# Side-chain chemistry of a minibinder against CheW

A surface that mixes nonpolar strand residues with polar and acidic loops poses a chemical problem: a binder must cover the greasy parts without stripping water from polar groups that it cannot then pair. The target here was such a surface on the purine-binding chemotaxis protein CheW from Clostridiaceae, and the binder was a helical protein of 87 residues. All structures and binding effects were predicted by a model, and experiments might show otherwise.

Target sequence: MNGKALTFFINEKMFGLDIKLVKEISRKVEFSEVPDSDPNIVGLMNLRGQVVTLFRLSNILELESSSQNDESACIILKALPNQPHQIGFLIDRTGDVVDIQDGWCEKTPANVEEVKSEYIKEVVKLDNKLLLMLDTDVVFDTQ

Starting binder: NYYEELEKKIEDYLKKLDKKDKEKFKKFYDNVMKTIKKMLKEFRKDDDESEEDYDEFEQQFSNYALFILNRFVKRVNRRRRRRRRRR

The predicted pose of the binder on its target:
């Protein structure tokens, strides 16, 4: 991709997604639990009158969540024109917005940093670390 | 009524499932609807007398129900494909 990515962290691994997909970031993570519905769903969030399904992204990616800081947050995605239900997900902490150029991107190998390649759209090399760009349609099964 | 439209779409989902999966789906659906009724009360303000706010939440919860039930069907279909491939 060529453009701006919102970065974030789970288990100290750096993930990102196209910032155009992001509606907002919220540090007030209040939700109502949904028992026995879907193992990767934390619950439903009332975001100023909008119902948002909140996912535990660390669980989907099979990663342990870091609990060492007070920067826990959630990212709320924009609704698609033909999918009115909104979703969001928990993250350990936010990162910076990064400008990305196509020449920095590589196709994902089978597994990268313990994450299955099916969840990763592409990998970006930044200095001494990897930025794992999420494929949100695959991760949240929204197709 | 949004819930009536939801029930029609649910019948379409059920036609694609065998008897065992229909029973699991109905049980899952009942659990979803129970949760939605609780949340509709919690997400509305108790001092709000607006009928329009109630309709807006009903629509959003109907959308949630379709979303979560569709995910259930996708999981069932993926499980069936994996078992046929292993045998």
């Amino acid at each position: 991709m060529n453009g701006k990515a919102l970065t974030f962290f789970i288990n100290e691994k750096m993930f990102g997604l196209d910032i155009k997909l992001v509606k907002e970031i919220s540090r007030k993570v209040e939700f109502s639990e949904v028992p026995d519905s879907d193992p990767n769903i934390v619950g439903l969030m009332n975001l100023r009158g909008q119902v948002v399904t909140l996912f535990r992204l660390s669980n989907i990616l099979e990663l342990e969540s870091s609990s060492q800081n007070d920067e826990s947050a959630c990212i709320i995605l924009k609704a698609l024109p033909n999918q009115p239900h909104q979703i969001g997900f928990l993250i350990d902490r936010t990162g910076d917005v990064v400008d990305i150029q196509d020449g920095w991107c590589e196709k994902t190998p089978a597994n990268v940093e313990e994450v299955k390649s099916e969840y990763i759209k592409e990998v970006v090399k930044l200095d001494n670390k990897l930025l794992l760009m999420l494929d949100t349609d695959v991760v949240f099964d929204t197709q | 009524n949004y819930y009536e439209e939801l029930e029609k779409k649910i019948e379409d989902y059920l036609k694609k499932l065998d008897k065992k999966d229909k029973e699991k789906f109905k049980k899952f659906y009942d659990n979803v609807m129970k949760t939605i009724k609780k949340m509709l009360k919690e997400f509305r303000k108790d001092d709000d007398e607006s009928e329009e706010d109630y309709d807006e939440f009903e629509q959003q919860f109907s959308n949630y129900a379709l979303f979560i039930l569709n995910r259930f069907v996708k999981r069932v279909n993926r499980r069936r494909r994996r078992r046929r491939r292993r045998r």

Each mutant was made from, and compared with, the best binder so far, called the working design. All mutations were in the binder.

## 1. F43Y and F61L

Binder Phe43, on helix 2, lay against target Leu44, Met45, Asn46 and Val51, while Phe61, on helix 3, touched target Val51. With both replaced, predicted binding was essentially unchanged, and the starting binder remained the working design. Tyr43 only grazed target Asn46 and Gly49, but Leu61 still reached Val51, suggesting that this contact did not require a ring.

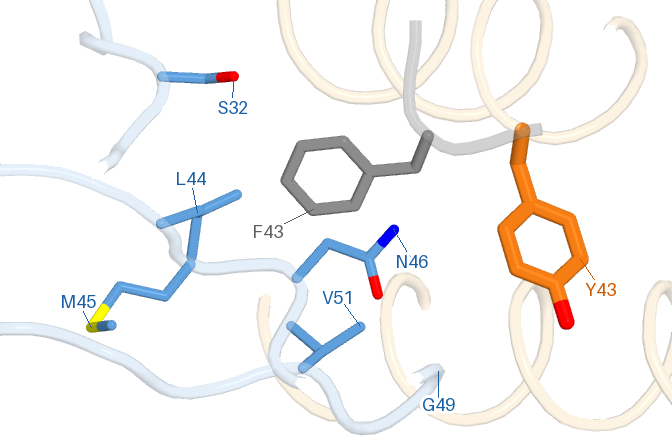
F43Y near target Leu44, Met45, Asn46 and Val51, with the old side chain gray, the new one orange and target residues blue. Only one of the repeated predictions is pictured each time, with dashes for its possible hydrogen bonds; only those that persist from model to model count as bonds in the text.

## 2. K27R

Binder Lys27, on helix 2, had no lasting contact with the target. Arginine there was predicted to strengthen binding, and this mutant became the working design. Arg27 kept the positive charge and likewise made no steady contact, so the interface did not explain the gain.

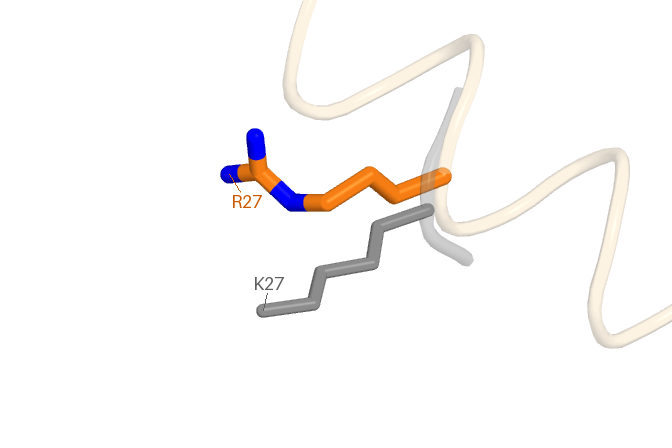
K27R, with no target residue near enough to be drawn.

## 3. M39E and Y64Q

Binder Met39, on helix 2, rested on target Ser32 and Leu44, and Tyr64, on helix 3, on target Leu44 and His85. The double mutant was far less likely to bind, by the model, and was dropped. In a shifted pose, Gln64 hydrogen-bonded to target Thr53 and the backbone of Val51 and Gln86, while Glu39 merely brushed target Asn46. Neither covered Leu44. Placing a carboxylate by this nonpolar patch may have been costly, although the two effects were not separated.

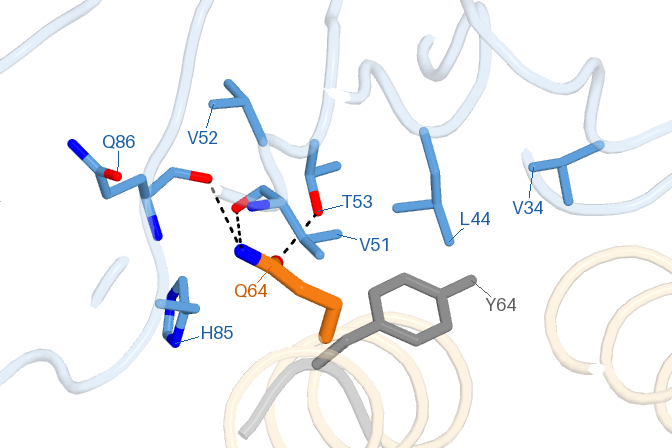
Y64Q among target Leu44, Val51, Thr53, His85 and Gln86.

## 4. F43N and I68K

Binder Phe43 covered target Leu44 to Asn46 and Val51, and Ile68, on helix 3, lightly touched target Ile41. Together the mutations were predicted to weaken binding greatly, and neither was kept. The model could not place the binder with confidence. Both put polar groups where nonpolar ones had faced the target, so either could have been responsible.

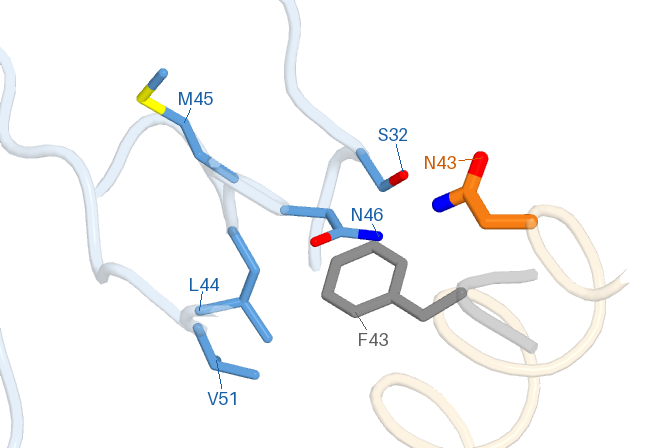
F43N, overlaid on the earlier design's pose, near target Leu44, Met45, Asn46 and Val51.

## 5. F43Y

Binder Phe43, with its contacts along the target's Leu44 strand, was now changed alone. This mutant was predicted to bind much more weakly and was discarded. Tyr43 barely reached target Asn46, and binder Glu42 lost its hydrogen bond to target Ser32. The added hydroxyl may have fitted poorly, yet mutant 1 had tolerated it. That mutant carried Leu61 and Lys27, so the cost apparently depended on context.

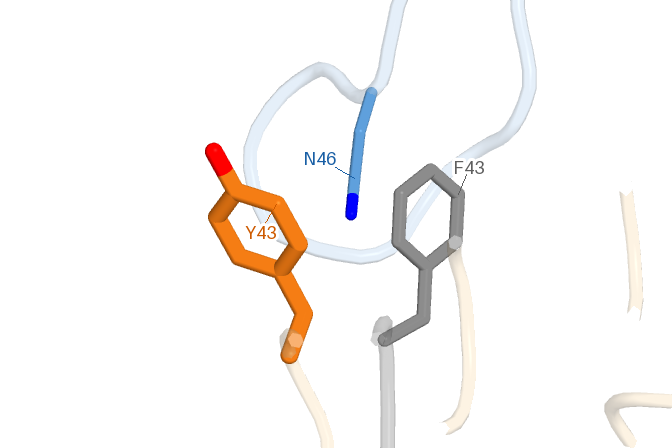
F43Y near target Asn46, with the old binder overlaid on the new pose.

## 6. V32I

Binder Val32, on helix 2, made no consistent target contact. Enlarging it to isoleucine left the binder far less likely to bind, by the model, so valine stayed. Ile32 just reached target Val34, while binder Phe43 lost target Met45 and Val51, and binder Glu42 lost target Ser32. The extra carbon may have disturbed how helix 2 sat.

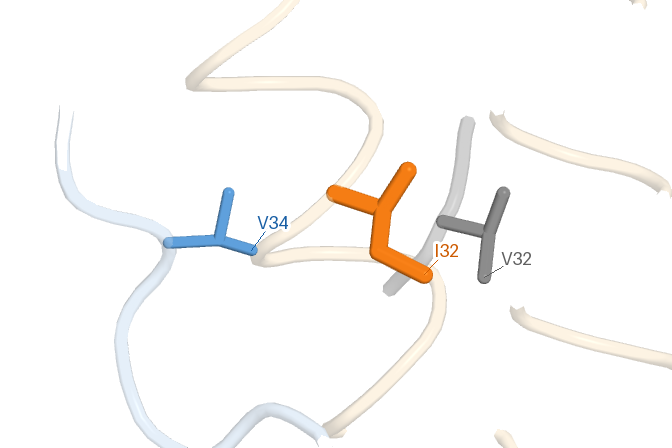
V32I beside target Val34.

## 7. F67M and R71G

On helix 3, binder Phe67 lay across target Thr53, Phe55, Gln83, His85 and Ile87. Binder Arg71 formed a salt bridge with target Asp38, leaned on Phe55 and hydrogen-bonded to the Phe140 backbone. Predicted binding was much weaker for the double mutant, which was rejected. No reliable pose emerged. Methionine lacks the broad face of a ring, and glycine removes a side chain and tends to destabilize helices, so both plausibly contributed.

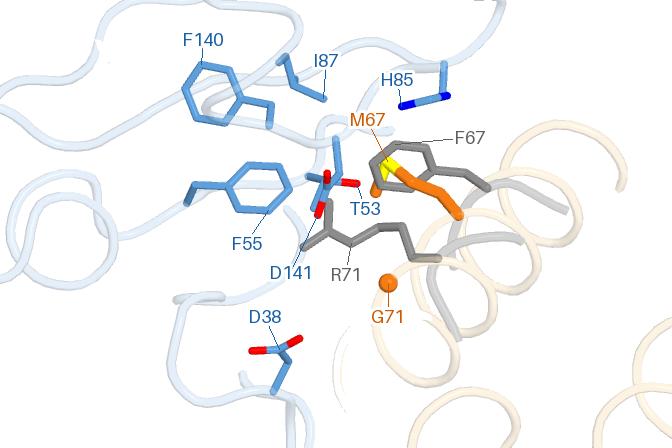
F67M and R71G near target Asp38, Thr53, Phe55, His85 and Ile87.

## 8. F43L

Leucine replaced the ring of binder Phe43, which had spanned target Leu44, Met45, Asn46 and Val51. The change was predicted to weaken binding sharply and was not retained. Leu43 only skimmed target Asn46 and Gly49, and binder Met39 and Glu42 both lost target Ser32. Nonpolar character alone seemed insufficient in this pose, which probably relied on the shape of phenylalanine.

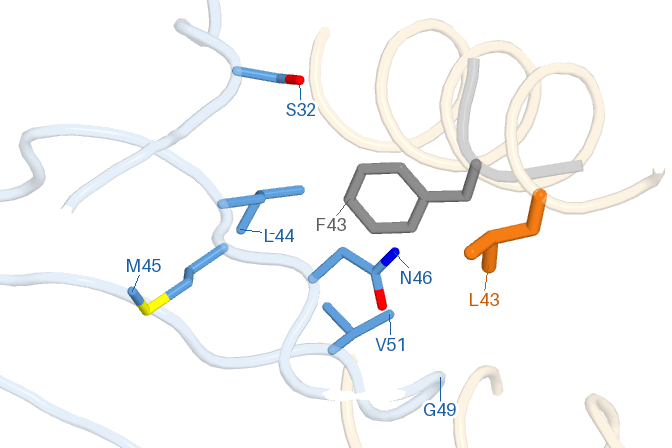
F43L near target Leu44, Met45, Asn46, Gly49 and Val51.

## 9. F61I, N63V and Y64H

All three positions were on helix 3. Binder Phe61 touched target Val51, Asn63 touched target Pro84 and His85, and Tyr64 touched target Leu44 and His85. The triple mutant was predicted to bind more tightly and became the working design.

The pose shifted. Ile61 kept target Val51 and Val63 kept target His85. His64 nestled among target Leu44, Val51, Val52, Thr53, His85 and Gln86, hydrogen-bonding to the Thr53 side chain and the backbone of Val51 and Thr53. Binder Tyr2, on helix 1, gained the target's Gln83 to His85 loop, while binder Phe43 lost target Met45 and Asn46. A compact ring with polar nitrogens plausibly suited the exposed strand backbone, but no mutant isolated its contribution.

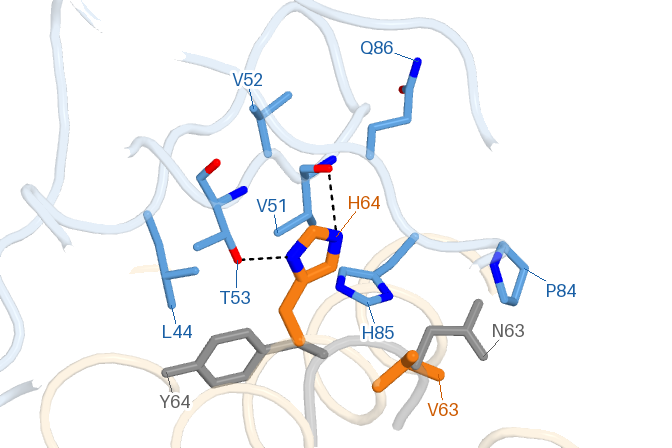
Y64H and N63V among target Leu44, Val51, Thr53, Pro84 and His85.

## 10. N31G, F57H and I61R

Binder Asn31, on helix 2, touched target Pro35 and hydrogen-bonded to its backbone. On helix 3, Phe57 covered target Asn46, Gly49 and Val51, and Ile61 also met Val51. By the model, the mutant was much less likely to bind, and it was set aside. None of the new residues held a steady target contact. Exchanging the nonpolar cover of Val51 for polar groups was a likely cost, as was losing the bond to Pro35.

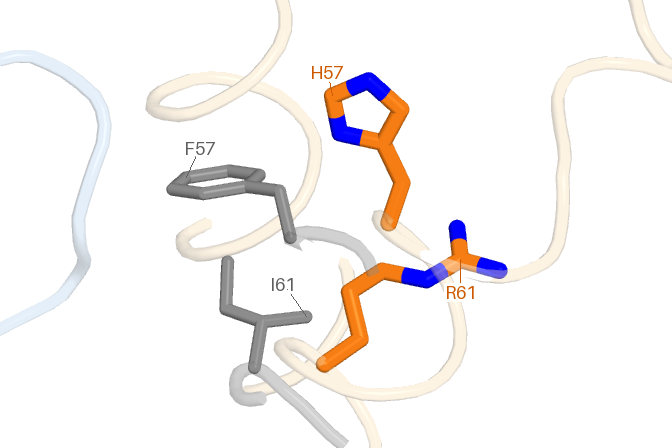
F57H and I61R, with the old binder overlaid on the new pose and no target residue near enough to be drawn.

## 11. F28L

Binder Phe28, on helix 2, lay along target loop residues Val34, Asp36 and Ser37. Leucine made little difference to predicted binding, and the working design stood. Leu28 retained only Ser37, while binder Asn31 gained a hydrogen bond to target Asp36. This largely polar loop apparently did not need a ring against it.

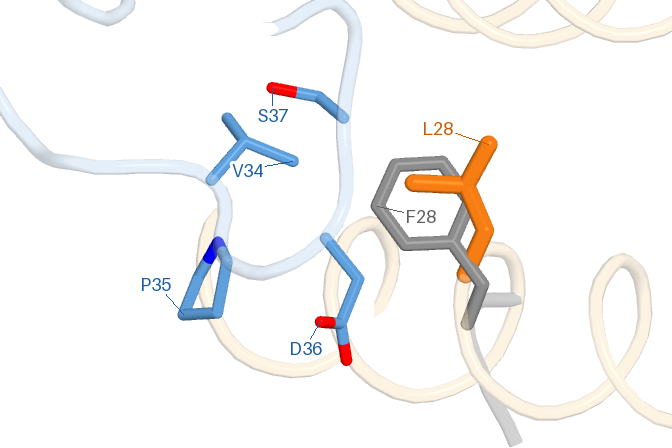
F28L beside target Val34, Pro35, Asp36 and Ser37.

## 12. F28L and I68H

Binder Phe28 again started against the target's Val34 to Ser37 loop, and Ile68 now rested on target Leu44. The pair was predicted to bind about as tightly as the working design and was not adopted. Leu28 again kept only Ser37. His68 reached target Val34, Ile41, Leu44 and Thr53 and hydrogen-bonded to Ser37 and Thr53. Those bonds may only have repaid the cost of burying a polar ring.

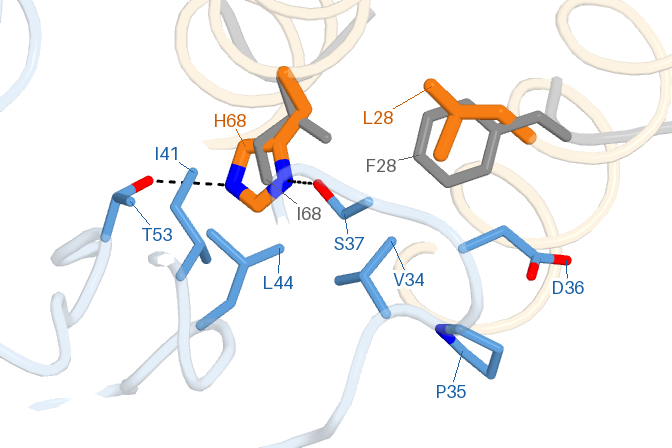
I68H and F28L near target Val34, Ser37, Ile41, Leu44 and Thr53.

## 13. V32I and H64Q

Binder Val32 touched target Val34 in this pose, and His64 was hydrogen-bonded to target Val51 and Thr53. These mutations were predicted to weaken binding and were dropped. Ile32 still met Val34, but binder Phe28 lost it. Gln64 bonded to target Thr53 and the backbone of Val51 and Gln86, though it packed less broadly than histidine. Mutant 6 made Ile32 a suspect, without clearing Gln64.

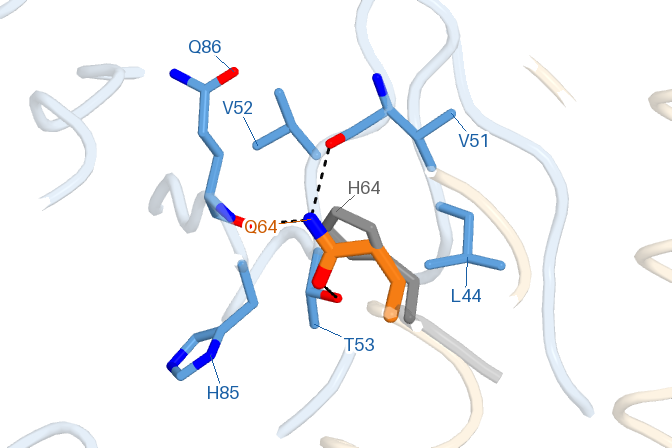
H64Q among target Leu44, Val51, Thr53, His85 and Gln86.

## 14. H64Q and I68H

Binder His64 sat against the target's Val51 to Thr53 strand, and Ile68 against target Leu44. This combination was about as likely to bind as the working design, by the model, and did not replace it. Gln64 made the same hydrogen bonds as in mutant 13 and also touched target Leu44. His68 met target Ile41 and Leu44 and bonded to Thr53. Glutamine could thus serve at position 64, at least beside His68, which pointed tentatively to Glu39 and Ile32 as the liabilities in mutants 3 and 13.

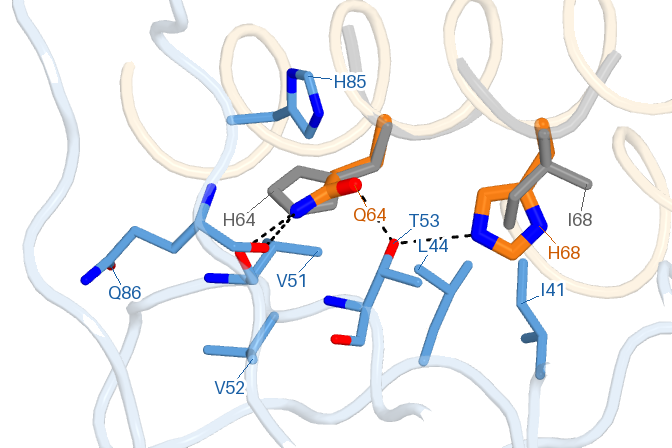
H64Q and I68H near target Ile41, Leu44, Val51, Thr53 and His85.

## 15. M39I and F57L

Binder Met39 contacted target Ser32 and Leu44, and Phe57 contacted target Asn46, Gly49 and Val51. Much weaker binding was predicted, and both original residues stayed. Ile39 lay against target Leu44, Asn46 and Val51, with a backbone hydrogen bond to Asn46, but Leu57 held no steady contact and binder Tyr2 lost the target's His85 loop. As in mutant 10, removal of the Phe57 ring accompanied a large loss, although branching at position 39 may also have mattered.

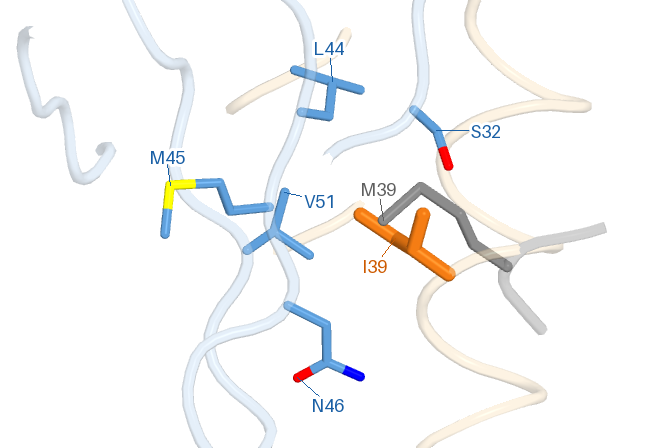
M39I near target Ser32, Leu44, Asn46 and Val51.

## 16. R71I and K74A

On helix 3, binder Arg71 paired with target Asp38 and touched Phe55, while Lys74 paired with target Asp141. The mutant was more likely to bind, by the model, and was carried forward. Ile71 packed against target Asp38, Ile41, Phe55 and Thr142, Ala74 grazed Thr142, and binder Phe67 gained target Ile87 and Thr142. Exposed salt bridges often contribute little because water competes for the charges, so better nonpolar packing may have outweighed their loss. Neither mutation was tested alone.

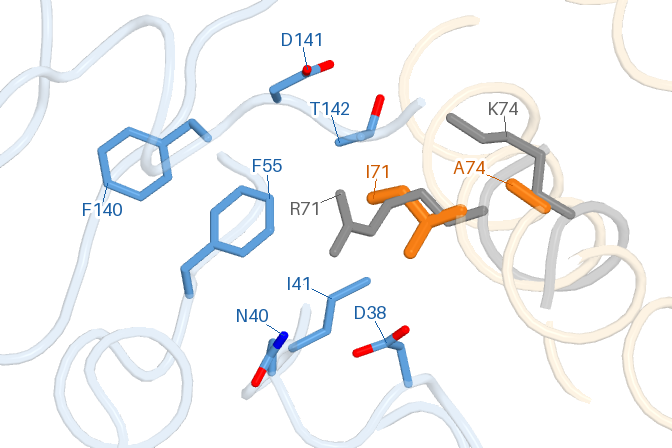
R71I and K74A near target Asp38, Ile41, Phe55, Asp141 and Thr142.

## 17. T35V

Binder Thr35, on helix 2, hydrogen-bonded to the backbone of target Glu33 and touched Val34. Valine was predicted to leave binding much as it was, so threonine was retained. Val35, similar in shape but lacking the hydroxyl, kept only the Val34 contact, suggesting that the hydrogen bond added little.

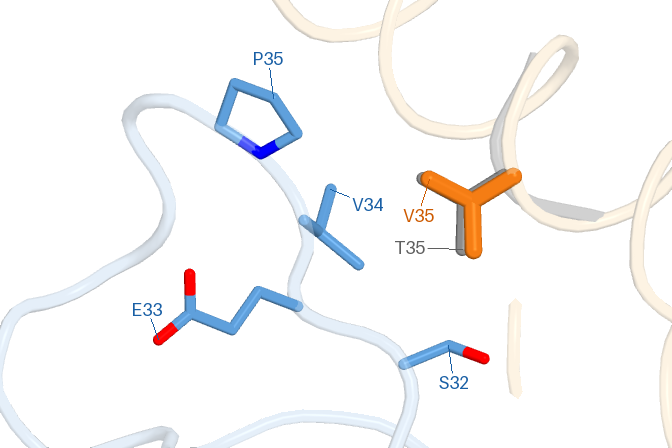
T35V beside target Ser32, Glu33, Val34 and Pro35.

## The final design and what the target favored

Mutant 16 was the best overall, carrying K27R, F61I, N63V, Y64H, R71I and K74A. It had a confidently modelled interface and was predicted to bind far more tightly than the starting binder.

Final binder: NYYEELEKKIEDYLKKLDKKDKEKFKRFYDNVMKTIKKMLKEFRKDDDESEEDYDEFEQQISVHALFILNIFVARVNRRRRRRRRRR

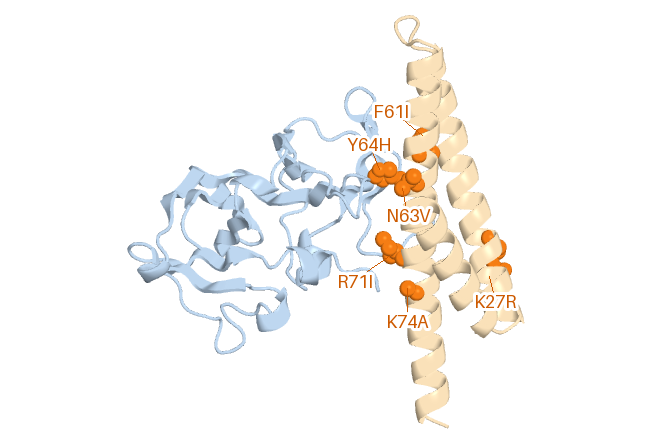
The final complex, with the target pale blue, the binder pale orange and side chains that differ from the start as orange spheres.

The predictions favored an interface carried mainly by helix 3. Binder Phe57 and a nonpolar residue at 61 covered target Val51, while Gln60 and His64 hydrogen-bonded to the nearby target backbone. Position 64 suited a side chain able to both pack and hydrogen-bond. Binder Phe67, Ile68 and Ile71 covered the patch around target Ile41, Thr53, Phe55 and Ile87, leaving Arg75 to pair with target Asp38. On helix 2, the predictions favored Met39 against target Leu44 and the smaller valine at 32. Binder positions 28, 35 and 68 tolerated leucine, valine and histidine, respectively.

Changes to avoid, by the model, included enlarging binder Val32 and replacing Phe43 in the early pose, although Phe43 was not among the final contacts. Combinations that removed the ring of Phe57 or Phe67, introduced glycine into a helix, or put a charge at binder position 39, 61 or 68 also fared poorly, though none of those mutations was examined alone.